Side chains at the interface of a minibinder and a phosphate-binding protein

A phenylalanine projecting from a helix was the most distinctive residue of this site. It belonged to the target, the phosphate ABC transporter substrate-binding protein from Oceanicoccus, against which a series of variants of a 63-residue minibinder was ranked. All structures and outcomes here were computed by modelling the complex, and none was measured.

Target sequence: MKMNTAYLRRLSLTCISCLLFSAAHAEVSVVVHPNIDMSNISPAQASNIFLGKTKTLPNGKLVIPIDQERSSDVRNEFYKKLVNKNQNQLNAYWARQVFTGKSQPPNQVSNDDEVKLLVADNPSMIGYINSSAVDASVKVLLRIP

Starting binder: MSVDERGEEYMNEVEAELPPRLIRRFRAFREIFYRQLARDRGGDRAYLFELGQTFVYNYFLAQ

Folding the sequences together gives this model.
């Protein structure tokens, strides 16, 4: 079977590629300034902050959520995993909040790099990024697999 | 065309097609929508317009 080894190599590479693509879309990290005196928050606490239901971290400090723009894949993953809302459901939620005078959606930035810059400069801010984009400029309070 | 001009044209078109029983409530909503646009000094005005259209659909058109 002269072609056995080449065939097995091709099958192995295909399987690895599928796993790598799957992992690249899997996890979102909620991030804050590195000097925040907290180690973690719960998914429920993150949900309340990013849906505008509370204005404070569990430590009582004011917090300002930062969103990513509507075209962002990480935004779609974040809200789907955290609160089971797709883009249409999220739009309906915010439309209701805004036009009944209850709350405003967070300000939006373009990508993971802009979130990191704002959060690293502003101890009151909280954001989310692909876990693959996490570095020492930010502290992770929650990982959402 | 600016987001404000598109928003005005859209709102006029909706108001023209609404049944009379909804006109007062729709005009109240329009005032809220314009106030939200006026306070949004550097945000995504296109997003606010998209939310406005979503609200109009859910509360005035789809019942």
């Amino acid at each position: 079977m002269k072609m056995n080894t080449a065939y097995l190599r091709r099958l192995s590479l295909t399987c690895i590629s599928c796993l790598l693509f799957s992992a690249a879309h899997a996890e979102v990290s909620v991030v804050v300034h590195p000097n925040i005196d907290m180690s973690n928050i719960s998914p429920a606490q993150a949900s309340n902050i990013f849906l505008g239901k509370t204005k404070t971290l569990p430590n009582g400090k004011l917090v300002i959520p930062i969103d990513q723009e509507r075209s962002s894949d990480v935004r779609n993953e974040f809200y789907k995993k955290l609160v089971n809302k797709n883009q249409n459901q999220l739009n309906a939620y915010w439309a209701r909040q805004v036009f009944t005078g209850k709350s405003q959606p967070p300000n939006q930035v373009s990508n993971d790099d802009e979130v990191k810059l704002l959060v690293a400069d502003n101890p009151s801010m909280i954001g989310y990024i692909n876990s693959s984009a996490v570095d020492a400029s930010v502290k992770v309070l929650l990982r959402i697999p | 065309m600016s987001v404000d001009e598109r928003g005005e044209e859209y709102m006029n078109e909706v108001e023209a097609e609404l049944p009379p029983r909804l006109i007062r409530r729709f005009r109240a909503f329009r005032e809220i929508f314009y106030r939200q646009l006026a306070r949004d000094r550097g945000g995504d005005r296109a997003y606010l317009f998209e939310l406005g259209q979503t609200f109009v659909y859910n509360y005035f058109l789809a019942q």

That phenylalanine, target F99, was surrounded in the starting model by binder F29, I32, F33 and Q36 from helix 2, and L48 and F55 from helix 3. Helix 3 also lay along target N91, A92, W94, A95 and R96, and reached the target loops bearing R70 and P105. Each variant was made from, and compared with, the best binder so far, called the working design.

1. The L51I variant, edited in helix 3, was judged worse in predicted binding than the working design. Leucine had rested against target N91, W94 and A95, whereas the isoleucine variant could not be placed reliably. Isoleucine is equally large but branches nearer the backbone, which suggested that shape mattered here. Leucine stayed.

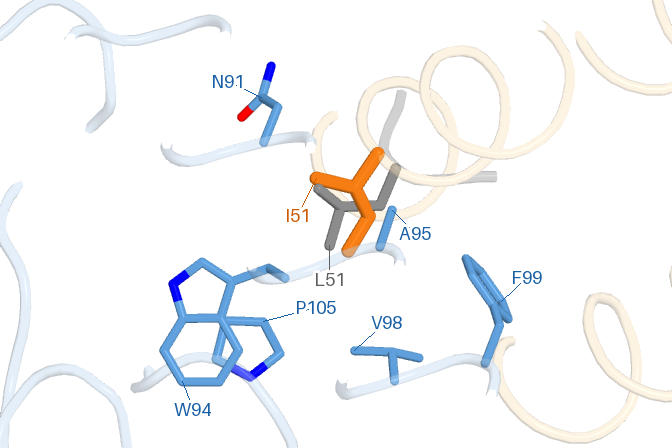
L51I among target N91, W94, A95 and F99, with the old side chain gray, the new one orange and target residues blue. In every panel, a dashed line is a polar contact in that particular model; only those that persist from model to model count as bonds in the text.

2. Following F55Y in helix 3, the target was predicted to be bound better, and the edit was kept. Phenylalanine had touched target A95, R96 and F99. Tyrosine retained A95 and F99, while binder L51 gained contact with F99. Its ring preserved aromatic packing, and its hydroxyl may have suited a partly exposed position.

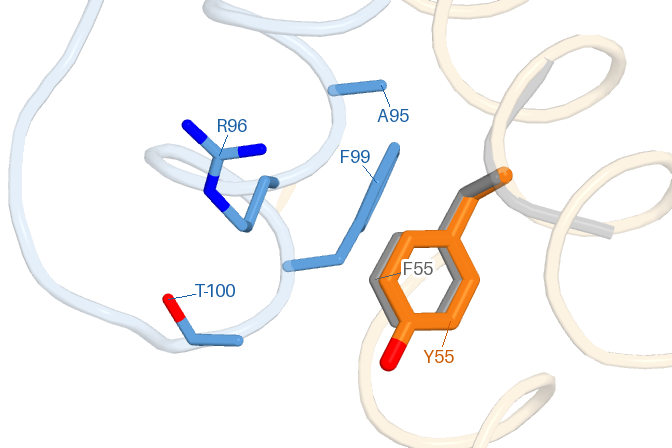
F55Y beside target A95, R96, F99 and T100.

3. When Y59E was put into helix 3, predicted affinity rose, and the edit was carried forward. Tyrosine had only grazed target R96, but glutamate formed a salt bridge with it. Pairing opposite charges probably outweighed the loss of the contact between binder L51 and target F99.

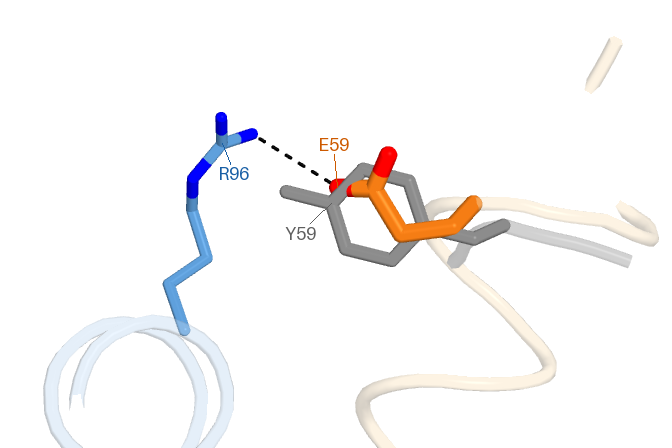
Y59E next to target R96.

4. The computed affinity of the L51F variant came out far behind that of the working design, so leucine remained. Its packing against target N91, W94 and A95 gave way to a complex too uncertain to interpret. A rigid ring may have been too bulky for that space.

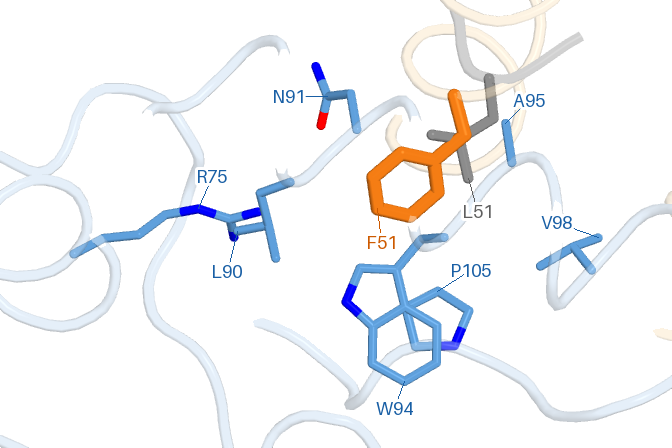
L51F with target N91, W94, A95, V98 and P105 around it.

5. Introducing F29Y in helix 2 together with L51R in helix 3 gave a steep decline in predicted binding, and both were dropped. Binder F29 had touched target F99, and L51 had met N91, W94 and A95, but no dependable arrangement emerged for the variant. Burying arginine's charge was a plausible cost, although its effect could not be separated from that of F29Y.

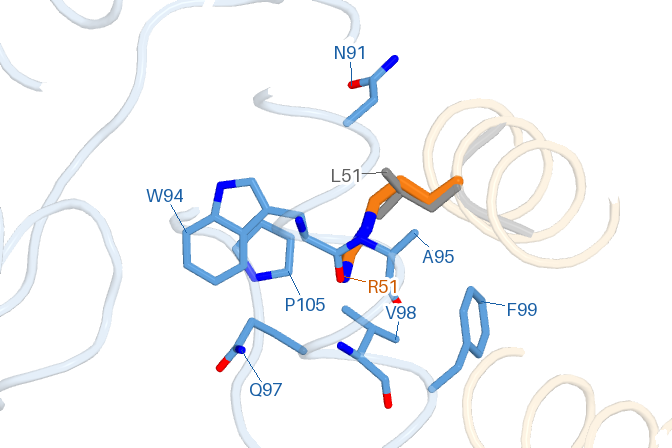
L51R, laid onto the earlier design's pose, near target N91, W94, A95 and F99.

6. The G52F variant, edited in helix 3, was judged far worse in modelled binding and was set aside. Glycine had scarcely reached target F99. The new ring packed against it, but binder I32 lost its own contact with F99, suggesting that the added bulk crowded an existing arrangement.

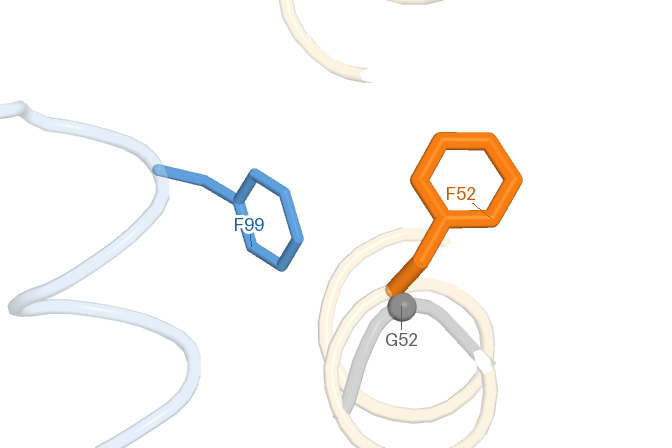
G52F beside target F99.

7. Following Y47Q in helix 3, the target was expected to be bound far more weakly, and tyrosine was retained. Its ring had lain against target R70 and P105, while glutamine merely brushed P105 and Q108. A broad aromatic face probably covered the arginine and proline better than a slender, flexible amide could.

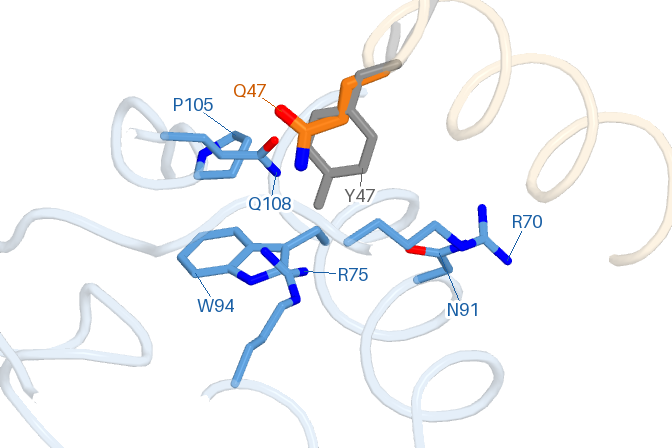
Y47Q among target R70, R75, P105 and Q108.

8. When G52A was put into the binder, predicted affinity rose, and alanine joined the working design. Its methyl group turned glycine's marginal contact with target F99 into packing, without displacing binder I32 as phenylalanine had. The gap apparently suited a very small side chain, and alanine's preference for helices may also have helped.

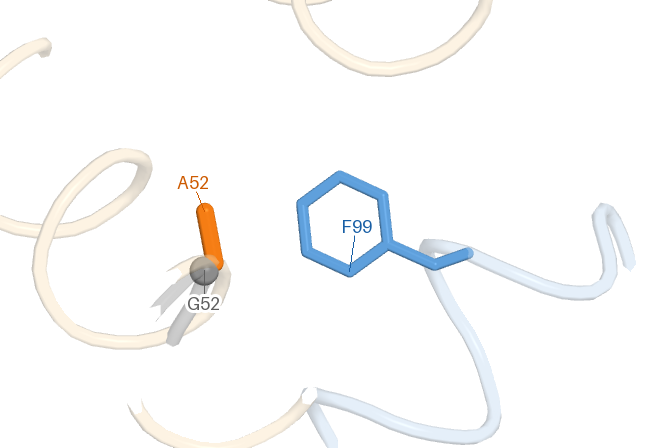
G52A next to target F99.

9. The modelled affinity of the variant combining R41Q in a loop with E50F in helix 3 came out far behind, and neither edit was kept. Position 41 had no lasting target contact before or after. Binder E50 had formed a salt bridge with target R70 and a hydrogen bond to N91, whereas phenylalanine only leaned on N91. Losing those polar interactions was the likelier cause, though neither edit was tested alone.

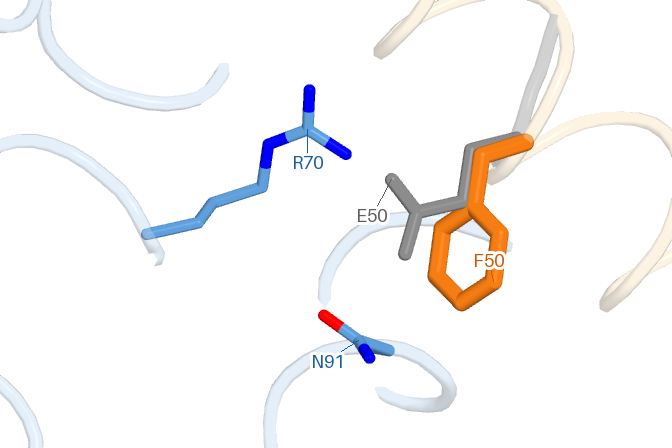
E50F with target R70 and N91.

10. Introducing D40K in a loop and N58I in helix 3 gave an improvement in predicted binding, and both were adopted. Lysine hydrogen-bonded to target Q104, where aspartate had lacked a steady partner. Isoleucine lay against target R96, where asparagine had only skimmed A92. Binder Q36 exchanged packing on target V98 for a hydrogen bond to its backbone, and binder D44 lost its salt bridge to target R70. Either edit, or both, could have supplied the gain.

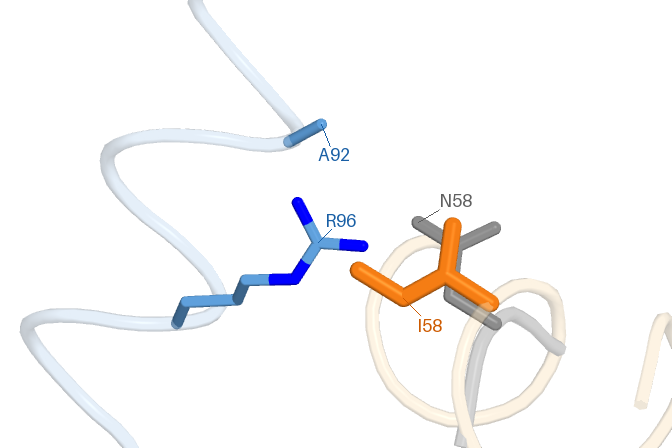
N58I beside target A92 and R96.

11. The variant carrying Y47M and L51Y was judged worse in computed binding, and both edits were discarded. Methionine kept the contact with target R70 but gave up P105, which the new Y51 reached in addition to N91, W94 and A95. Binder I32 and T54 lost packing on target F99 and N91 respectively, and binder Q36 lost its hydrogen bond to Q104. Together the edits seemed to unsettle the surrounding interface.

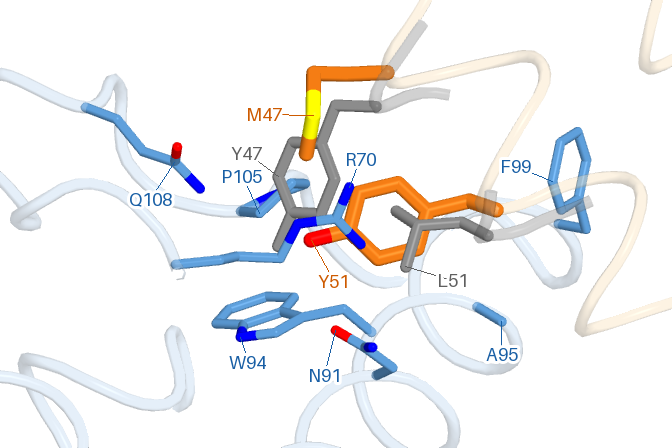
L51Y and Y47M among target R70, N91, W94, A95 and P105.

12. Following L51F, now made in the updated working design, the target was again predicted to be bound far worse, so leucine stayed. Phenylalanine kept target W94 and A95 but traded N91 for P105. Binder Y47 lost P105 while gaining a hydrogen bond to target Q108. Binder I32 lost target F99, and binder Q36 gained it but gave up its bond to Q104. The ring appeared to fit only by shifting its neighbours.

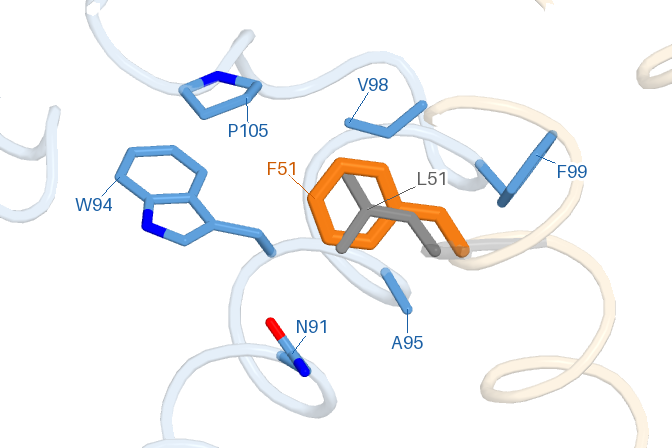
L51F among target N91, W94, A95, F99 and P105.

13. When Y47D was put into the binder, predicted affinity fell, and the edit was not kept. Aspartate formed a salt bridge with target R70 in place of tyrosine's packing against R70 and P105. The charge pair apparently could not make up for the surface that the ring had covered.

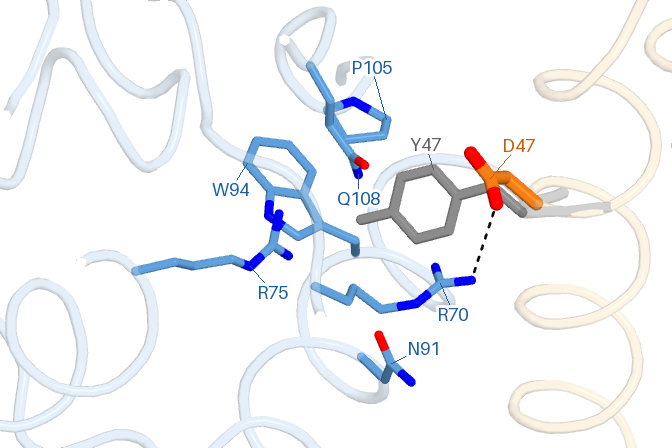
Y47D near target R70, R75, P105 and Q108.

14. The computed affinity of the variant with G43R and A52L, both in helix 3, came out far behind, and both were dropped. Unlike glycine, arginine reached the target, touching Q108 and hydrogen-bonding to S110. Leucine hardly met target F99, against which alanine had packed. Binder Q36 gained packing on target V98 and F99, binder Y47 swapped R70 packing for a hydrogen bond to R75, and binder I58 lost R96. Excess bulk at 52 would agree with G52F, but G43R may have contributed.

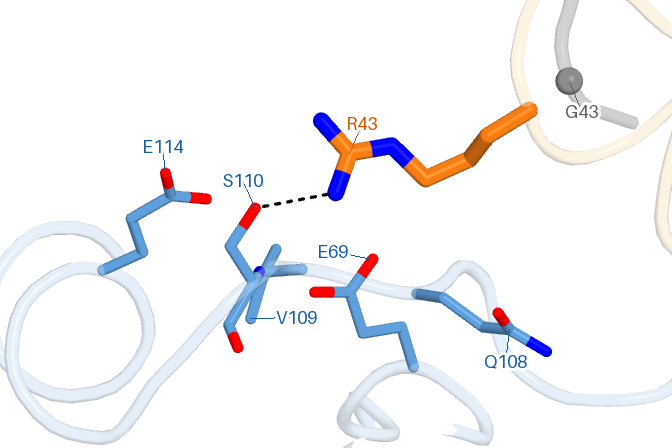
G43R near target E69, Q108, V109, S110 and E114.

15. Introducing L51A gave a large decline in predicted binding, and leucine was retained. Alanine touched target F99 but left leucine's partners N91, W94 and A95. Binder Q36 took up contact with F99 as I32 lost it, and no longer bonded to target Q104. A methyl group probably left too much of leucine's space empty.

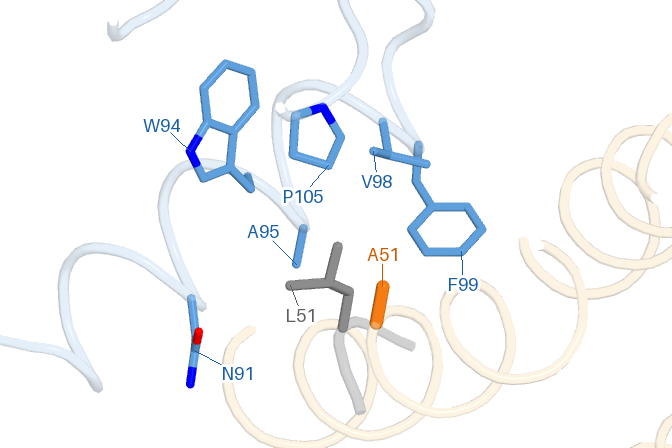
L51A among target N91, W94, A95 and F99.

16. The A46E variant, edited in helix 3, was judged better in predicted binding and became the working design. Alanine had made no consistent target contact, and glutamate came only fleetingly close to target R70. Longer-range attraction to that arginine was possible, but the contacts did not explain the gain.

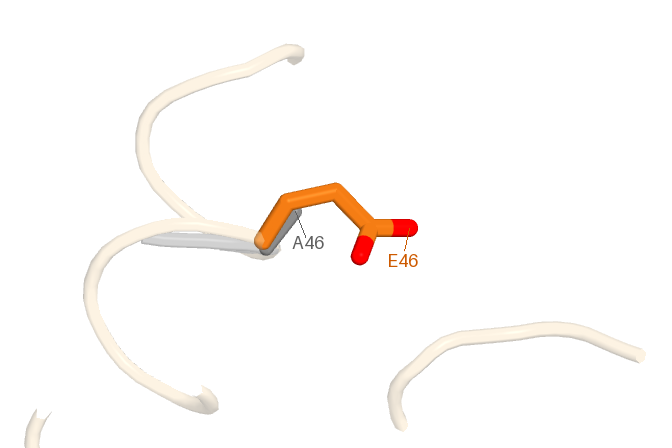
A46E, with no target residue close enough to be drawn.

17. Following T54H in helix 3, the target was expected to be bound much less well, so threonine stayed. It had fitted against target N91, A92 and A95, while histidine kept only N91. The small alanines presumably let the helices approach closely, leaving little room for a ring.

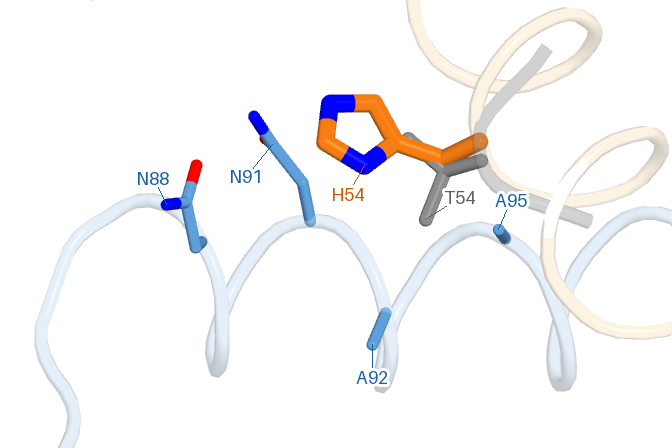
T54H beside target N88, N91, A92 and A95.

18. When E59F was put into the binder, predicted affinity fell sharply, and glutamate was kept. The edit removed the charge that had paired with target R96, and the variant had no trustworthy placement. Since glutamate had also outranked tyrosine here, an acid seemed to suit R96 better than an aromatic ring did.

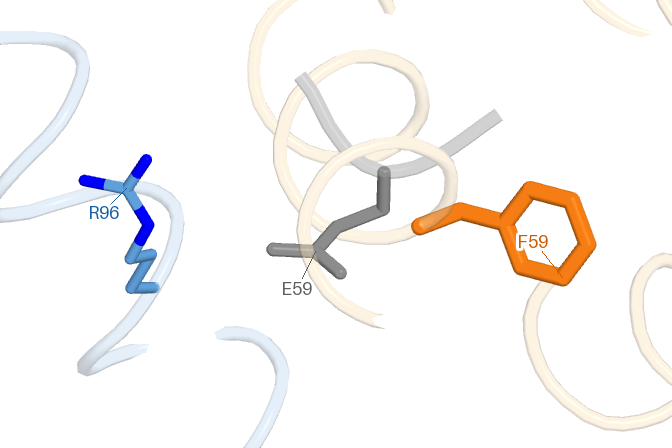
E59F, laid onto the earlier design's pose, next to target R96.

The best design overall carried D40K, A46E, G52A, F55Y, N58I and Y59E. Its predicted binding was far better than that of the start, and its interface was modelled with confidence.

Final binder: MSVDERGEEYMNEVEAELPPRLIRRFRAFREIFYRQLARKRGGDREYLFELAQTYVYIEFLAQ

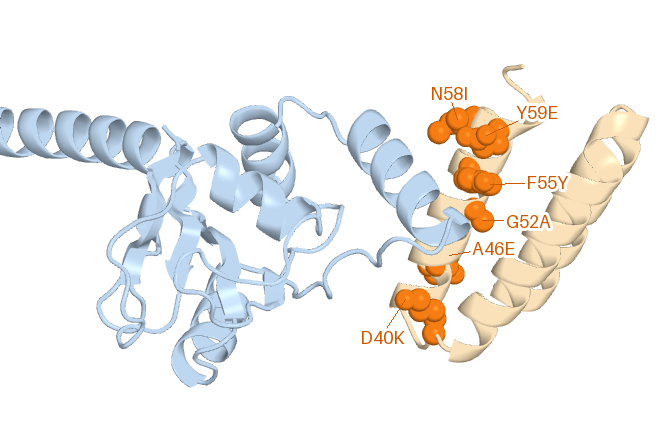
The whole final complex, with the target pale blue, the binder pale orange and side chains that differ from the start as orange spheres.

The predictions favored a binder that enclosed target F99 with the hydrophobic surfaces of F29, F33, L48, A52 and Y55. Alanine did better at 52 than glycine or phenylalanine, and tyrosine did better at 55 than phenylalanine. Along the target helix, they favored leucine at 51 against N91, W94 and A95, and compact threonine at 54 against N91, A92 and A95. Binder I58 extended this packing to target R96, though it was assessed only together with K40. Tyrosine at 47 was preferred for covering target R70, P105 and Q108, and it also hydrogen-bonded to R75.

Around this core, the predictions favored acids facing the target's arginines: binder E59 at R96, E50 at R70 and, less directly, E46 near R70. Binder Q36 and K40 supplied hydrogen bonds to target Q104, with Q36 also reaching the backbone of V98. The changes to avoid, by these predictions, were altering the size or branching at 51, adding bulk at 52 or 54, removing the ring at 47, and replacing a salt-bridging glutamate with an aromatic residue, most clearly at 59.